# Editing an antibody Fv against a precorrin-2 dehydrogenase family protein

The target is a precorrin-2 dehydrogenase/sirohydrochlorin ferrochelatase family protein from Sulfurihydrogenibium azorense.

Target sequence: MNPFPIILNIRDKKFLVIGGGKVATEKIKRLLIFTKNITILSPDLTSELKEIVDKEHLTYISQKYAPELISDYDIIIVAVNDIELQKKIYQYAKKITSYVTL

Starting Fv, with the heavy and light chains each numbered sequentially: VH: EVQLVESGGGLVKPGGSLRLSCAASGFTFSEAVMNWVRQAPGKGLEWVGRIREKTFSDPTDYAAPVKGRFTISRDDSKNTLYLQMNSLKSEDTAVYYCTTLLFDEESRSLQMYWGQGTLVTVSS VL: QSVLTQPPSVSGAPGQRVTISCTGSSSSNGLIDSVYWYQQLPGTAPKLIIYGRNKRPSGVPDRFSASKSGPSASLAITGLQAEDEADYYCQSFDFSEGLQKVFGTGTKVTVL

Folding the sequences together gives this model.
């Protein structure tokens, strides 16, 4: 199956980034080029990501994942370090939202 | 068909203990987040706590009024959720429900399932 | 701890529209932007009728809808019917001491 790139209009789209480590930090830095409508869900953040959250006034939820938290978001970015947890979140989010990425 | 059946409610004196059970069927219990919710007679709904899948370290959260007194556990081999209630107080008198939020493949929507509830009465 | 305040009761005639407000005591309740709504018929367990911003479980009629503005959420019931007479609860989250679920104070809907 051949992938086809599209340009997605993310105006008014709410992003949820699940995770607060190095991977999440890098994904948020790239995402900030396009939007600030970003919520981060993670018990802890890297020092760099904490500074980004403060500087850019991003929404931060300092909690562990629970599936009931993601239903209000349009785009889910799964960036946790635990591979088993990552797979479970990804499979669940694919069922209930339009866009999910790793 | 998803079913949740609570049991173990009854009359208990203040300071006593009681263990509630919730028998689950019709879904993959080990992959579900489970909650306890209570309702005092004639009153509103109050969340008691949750337990996540075993893959989480520290999988439980509790409401402030019950923290330290109540313990939620699960036995995935028996598809059973438990609520251990210690140091019971009169304000713990309520109908206790187990609940879960599941994605229903057939309807492609989220559904929340509730048991019928079990009554706990704490009275001298 | 956050409190979600609802009016104690609302009423309407059959066919009318009623709304139920759900207002948080702090702006932190709006951070999740996840407000759930429940219907509880007399003598029964509650039933989820709204999740997400305005999504309905299968089997819930589209005359139930929800909206949110800042710390305030609203459930609307249009085309009010006798079977809508029930207690209604909103529910959101409080993050101050772990991930807490918080229910609203409840609203009794009476159909005249």
């Amino acid at each position: 199956m051949n992938p086809f790139p599209i340009i997605l209009n993310i105006r008014d789209k709410k992003f949820l980034v699940i995770g607060g480590g190095k991977v999440a930090t890098e994904k948020i830095k790239r995402l900030l080029i396009f939007t600030k409508n970003i919520t981060i869900l993670s018990p802890d953040l890297t020092s760099e990501l904490k500074e980004i959250v403060d500087k850019e006034h991003l929404t931060y939820i300092s909690q562990k994942y629970a599936p009931e938290l993601i239903s209000d978001y349009d785009i889910i970015i799964v960036a946790v370090n635990d591979i088993e947890l990552q797979k479970k979140i990804y499979q669940y989010a694919k069922k209930i939202t339009s866009y999910v990425t790793l | 068909e998803v079913q949740l059946v609570e049991s173990g409610g009854g009359l208990v004196k203040p300071g006593g203990s009681l263990r509630l059970s919730c028998a689950a069927s019709g879904f993959t219990f080990s992959e579900a987040v489970m909650n306890w919710v209570r309702q005092a007679p004639g009153k509103g709904l109050e969340w008691v706590g949750r337990i996540r899948e075993k893959t989480f370290s520290d999988p439980t959260d509790y409401a402030a009024p019950v923290k330290g007194r109540f313990t939620i556990s699960r036995d995935d081999s028996k598809n059973t959720l438990y609520l251990q209630m210690n140091s019971l107080k009169s304000e713990d008198t309520a109908v206790y429900y187990c609940t879960t939020l599941l994605f229903d493949e057939e309807s492609r929507s989220l559904q929340m399932y509730w048991g019928q509830g079990t009554l706990v009465t704490v009275s001298s | 701890q956050s409190v979600l305040t609802q009016p104690p009761s609302v009423s309407g005639a059959p066919g009318q529209r009623v709304t139920i407000s759900c207002t948080g005591s702090s702006s932190s309740n709006g951070l999740i932007d996840s407000v759930y709504w429940y219907q509880q018929l007399p003598g029964t367990a509650p039933k989820l009728i709204i999740y997400g911003r305005n999504k309905r479980p299968s089997g819930v009629p589209d005359r139930f809808s929800a909206s949110k503005s800042g710390p305030s959420a609203s459930l609307a019931i249009t085309g009010l019917q006798a079977e809508d007479e029930a207690d209604y609860y909103c529910q959101s989250f409080d993050f101050s001491e772990g991930l807490q679920k918080v229910f609203g104070t409840g609203t009794k809907v009476t159909v005249l």

All structures and binding outcomes described here were computed, and none was measured.

Variant 1. Heavy S57→D + heavy L101→Y was predicted to impair binding relative to the starting design, which remained the incumbent. Position 57 in CDR-H2 only grazed target K64 with either side chain, so the new acid found no salt bridge. In CDR-H3, tyrosine packed on target E68 as leucine had, but heavy L110 lost its hold on target Y92 and I96. That loss may have outweighed new hydrogen bonds to target E68 and S71.

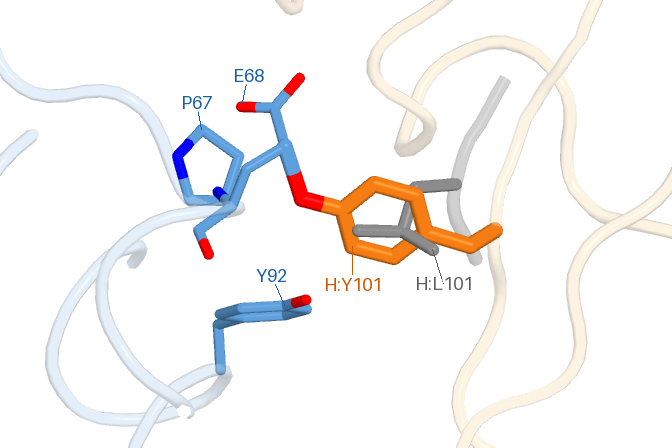
Heavy L101→Y near target P67, E68 and Y92, with the old side chain gray, the new one orange and target residues blue. Only one of the repeated predictions is pictured each time, with dashes for its possible hydrogen bonds; the discussion ignores those that don't recur across predictions.

Variant 2. Light F93→P + light L99→R was predicted to destabilize the complex severely, and no reliable pose emerged. In the incumbent, these CDR-L3 residues both lay against target L69, with F93 also covering target E68 and L99 meeting target Q63. Proline removes the aromatic ring and constrains the backbone, while arginine brings charge to a nonpolar contact. Either could have been responsible.

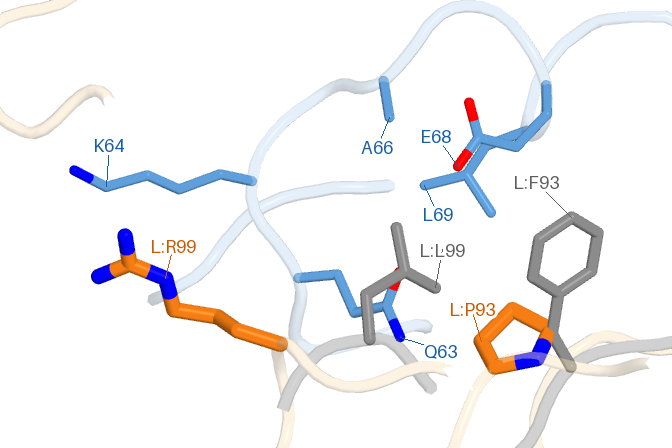
Light L99→R and light F93→P with target Q63, K64, A66, E68 and L69.

Variant 3. With heavy L110→E + light R53→F, computed binding went down sharply. The complex could not be modelled with confidence, leaving only the old contacts as clues. Heavy L110 had rested on target Y92 and I96, a hydrophobic surface poorly suited to a carboxylate. Light R53 in CDR-L2 had hydrogen-bonded to target D72 and formed a salt bridge with target D74, a charge pairing that phenylalanine cannot supply.

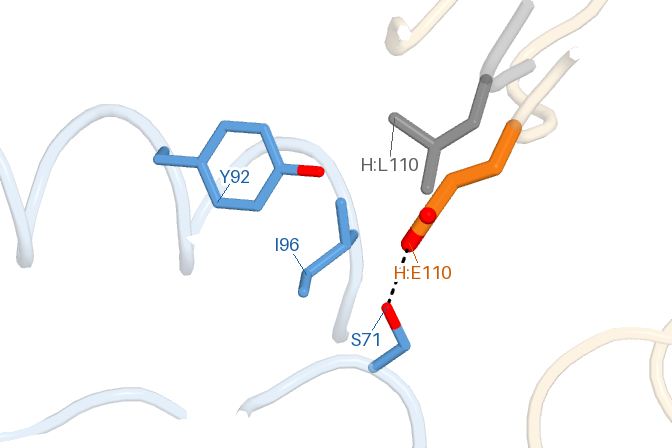
Heavy L110→E with target S71, Y92 and I96.

Variant 4. Light L31→I + light L99→V was predicted to be tolerated, with essentially no change. Isoleucine gave CDR-L1 a new contact with target I61. Valine packed on target Q63 and L69 and added A66, but lacked the backbone hydrogen bond that leucine had made to Q63. Gains and losses elsewhere seemed to balance too, and the incumbent stayed.

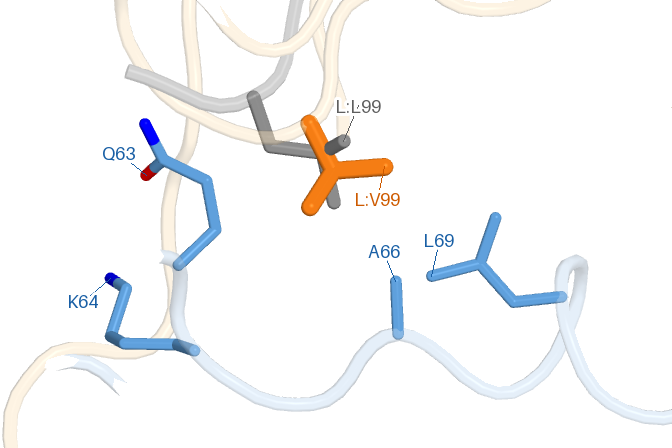
Light L99→V beside target Q63, K64, A66 and L69.

Variant 5. Light F95→I + light E97→D, both in CDR-L3, was predicted to improve binding. Phenylalanine had packed on target I61, Q63 and L69 and made a backbone hydrogen bond to Q63, whereas isoleucine kept only the I61 contact. Neither acid at position 97 touched the target consistently. The contacts did not explain the gain, though smaller side chains may have let the loop settle more easily. Both edits were carried into a new incumbent.

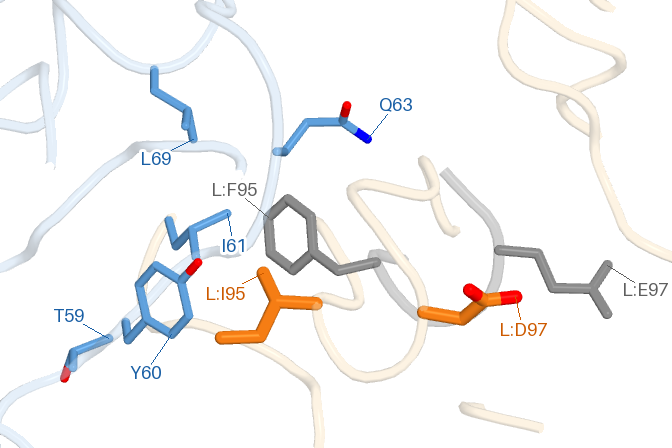
Light F95→I and light E97→D with target T59, Y60, I61, Q63 and L69.

Variant 6. For light G52→N + light L99→T, the predicted effect was strongly negative, with no dependable pose. G52 in CDR-L2 had sat at the edge of target S71 and D72, where there may be little room for a side chain. Threonine resembles the valine tolerated at position 99 in shape, but would bring a hydroxyl toward target L69. Crowding and misplaced polarity were both plausible causes.

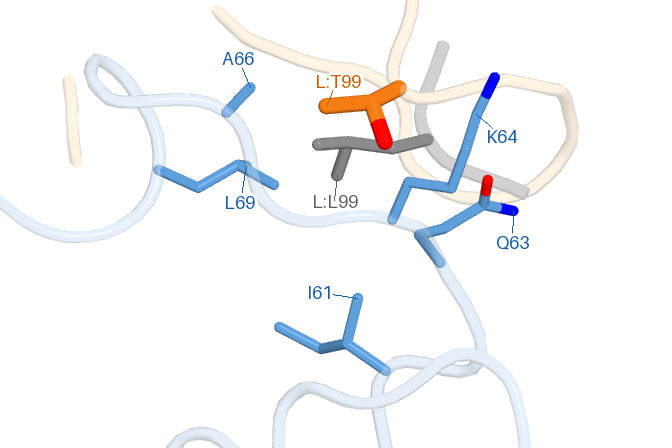
Light L99→T with target I61, Q63, K64, A66 and L69.

Variant 7. Heavy E53→D + heavy S109→G was predicted to be advantageous and became the incumbent. In CDR-H2, aspartate kept glutamate's salt bridge with target K88 and also packed against that lysine, suggesting a snugger fit for the shorter acid. Position 109 made no steady contact before or after, so any contribution from glycine probably came through the shape of CDR-H3. Light R53 also regained a hydrogen bond to the backbone of target D72.

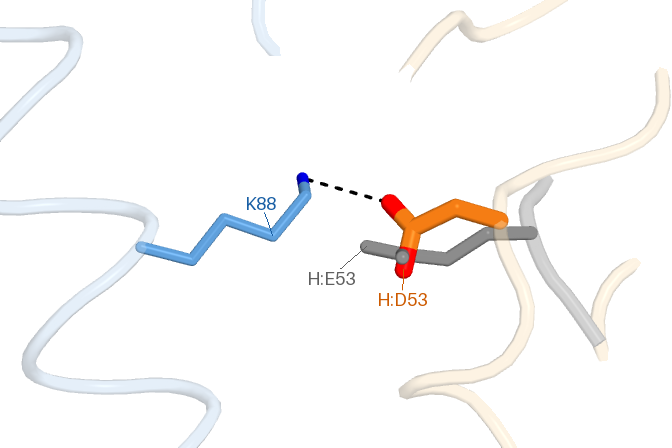
Heavy E53→D next to target K88.

Variant 8. Heavy E31→Y + heavy R108→Y was predicted to be very damaging. Position 31 in CDR-H1 merely brushed target K88 in both forms, and position 108 lost its faint contact with target K95. Light K55 also gave up a hydrogen bond to the backbone of target S71. These modest changes hardly accounted for so large a drop, although removing an acid near K88 may have weakened longer-range attraction.

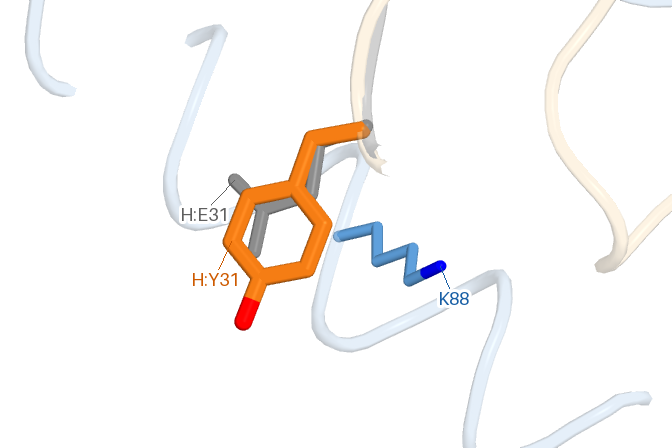
Heavy E31→Y next to target K88.

Variant 9. Computed binding went down with heavy D53→E + heavy F103→Y. The restored glutamate both packed and paired with target K88, just as aspartate had, which weakens the idea that only the shorter acid fits there. Tyrosine in CDR-H3 kept phenylalanine's packing on target K95 and I96. The contacts therefore offered no explanation, but a hydroxyl may be unwelcome against those hydrocarbon surfaces.

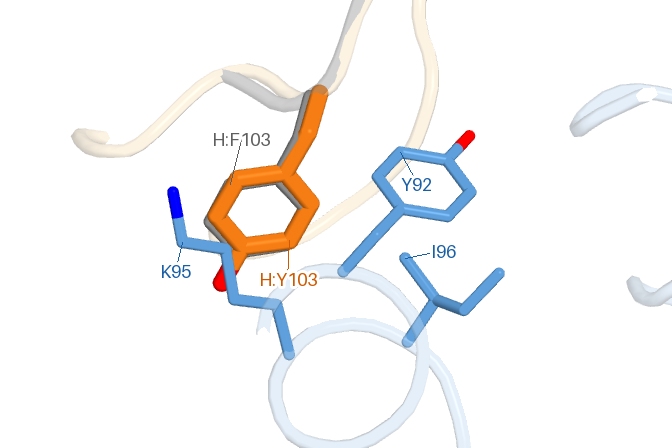
Heavy F103→Y with target Y92, K95 and I96.

Variant 10. Heavy F56→Y + heavy L101→R was predicted to impair binding greatly. The CDR-H2 ring stayed on target L85 but traded K64 for Y65. Arginine packed on target E68 and hydrogen-bonded to its backbone, yet formed no salt bridge to offset the likely cost of burying a charge. Light R53 meanwhile lost its packing on target K14 and D72, so the new polar contacts may have come at the expense of fit elsewhere.

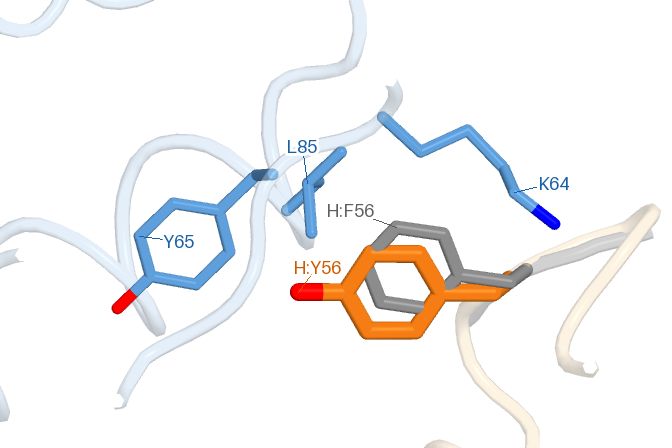
Heavy F56→Y with target K64, Y65 and L85.

Variant 11. The predicted effect of light S34→N + light D97→E was negative. Serine in CDR-L1 had hydrogen-bonded to target D72, while asparagine packed on that residue and bonded to its backbone. Light R53 lost those same contacts, as though the larger side chain had displaced it. Position 97 still had no steady partner, though this reversal of an earlier edit may also have mattered.

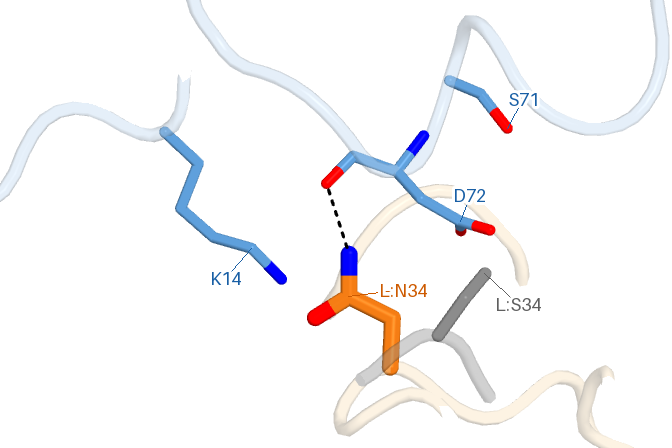
Light S34→N with target K14, S71 and D72, the old binder laid onto the new pose.

Variant 12. Heavy R108→P + light G98→S was predicted to destabilize the complex. Proline dropped arginine's marginal contact with target K95. In CDR-L3, serine made a backbone hydrogen bond to target Q63, which glycine had only skimmed, but light I95 stopped packing on Q63. Both edits restrict backbone freedom, which may have cost more than the added bond returned.

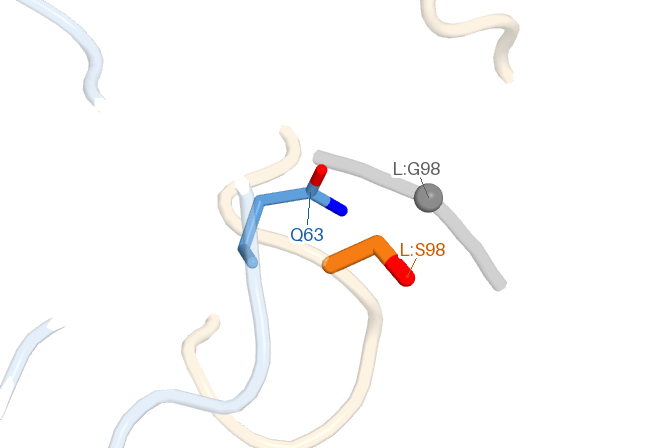
Light G98→S beside target Q63.

Variant 13. Heavy R52→L + heavy L101→F was predicted to stabilize the complex, and both edits were kept. Arginine in CDR-H2 had packed on target K64 and hydrogen-bonded to the backbone of target Y65, but had also held its positive charge close to K64. Leucine scarcely touched this loop, presumably relieving the repulsion. Phenylalanine continued to pack on target E68, offering a broader nonpolar face. The gain, which could not be assigned to either edit alone, came despite the loss of heavy R50's salt bridge with E68.

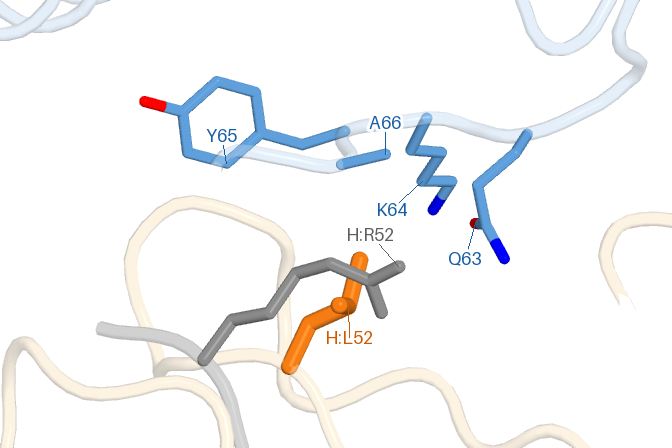
Heavy R52→L with target Q63, K64, Y65 and A66.

Variant 14. Light D33→H + light L99→F sent computed binding steeply down and left no trustworthy pose. D33 in CDR-L1 had formed a salt bridge with target K14, which histidine cannot replace. L99 had nestled against target I61, Q63 and L69, where a rigid ring may have been too bulky.

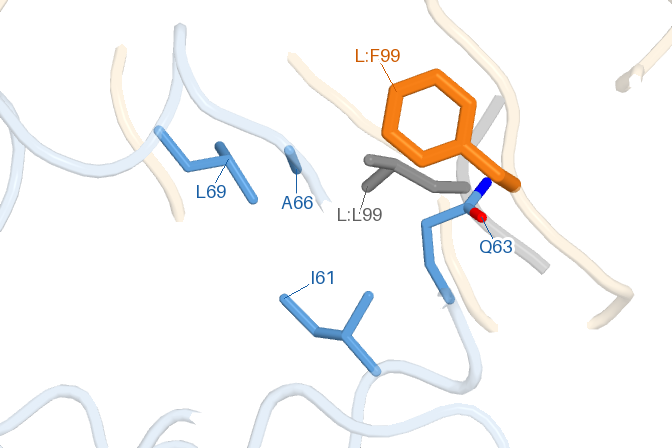
Light L99→F with target I61, Q63, A66 and L69, the variant laid onto the earlier design's pose.

Variant 15. Heavy F101→Y + heavy F103→H was predicted to be damaging. Tyrosine still packed on target E68, and histidine kept the packing on target K95 and I96 while adding a hydrogen bond to the K95 backbone. However, heavy L110 left target I96, and light K101 lost its salt bridge with E68. As in variants 1 and 9, more polar rings at these positions seemed a poor trade.

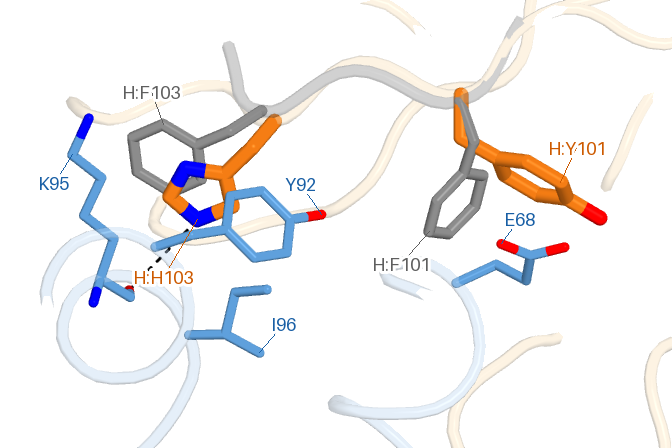
Heavy F103→H and heavy F101→Y with target E68, Y92, K95 and I96.

The best design was variant 13, predicted to bind far better than the start. It carried heavy R52→L + E53→D + L101→F + S109→G and light F95→I + E97→D, and its interface was modelled with confidence.

Final sequence: VH: EVQLVESGGGLVKPGGSLRLSCAASGFTFSEAVMNWVRQAPGKGLEWVGRILDKTFSDPTDYAAPVKGRFTISRDDSKNTLYLQMNSLKSEDTAVYYCTTFLFDEESRGLQMYWGQGTLVTVSS VL: QSVLTQPPSVSGAPGQRVTISCTGSSSSNGLIDSVYWYQQLPGTAPKLIIYGRNKRPSGVPDRFSASKSGPSASLAITGLQAEDEADYYCQSFDISDGLQKVFGTGTKVTVL

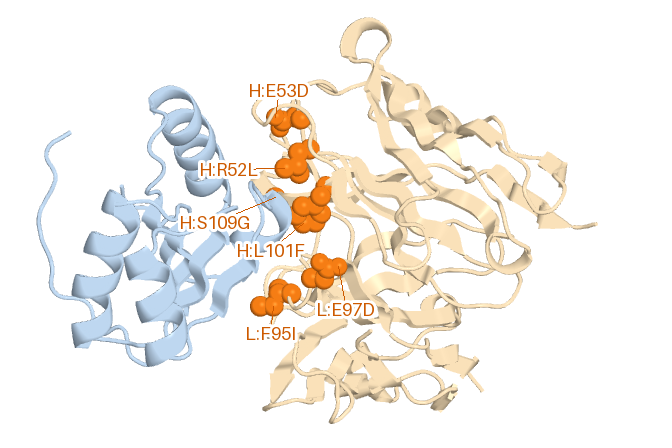
The final complex, with the target pale blue, the binder pale orange and side chains that differ from the start as orange spheres.

Because the edits came in pairs, preferences at single positions remain inferences. On the heavy chain, the predictions favor nonpolar packing: F56 against target K64, Y65 and L85, F101 on target E68, and F103 and L110 around target I96. On the light chain, they favor F93 over target E68 and L69, with aliphatic residues at 95 and 99 against the surface formed by target I61, Q63 and L69.

Around this packing, the predictions favor complementary charges. Heavy D53, heavy E105 and light D33 meet target K88, K95 and K14, respectively, while light R53 and K101 meet target D74 and E68. Small residues at light 34 and 52 appear to suit target D72.

The predictions argue against a positive charge at heavy 52 beside target K64, polar or charged replacements at the packing positions, and extra bulk at light 99. Added hydrogen bonds alone were a poor guide, since several variants gained them while computed binding fell.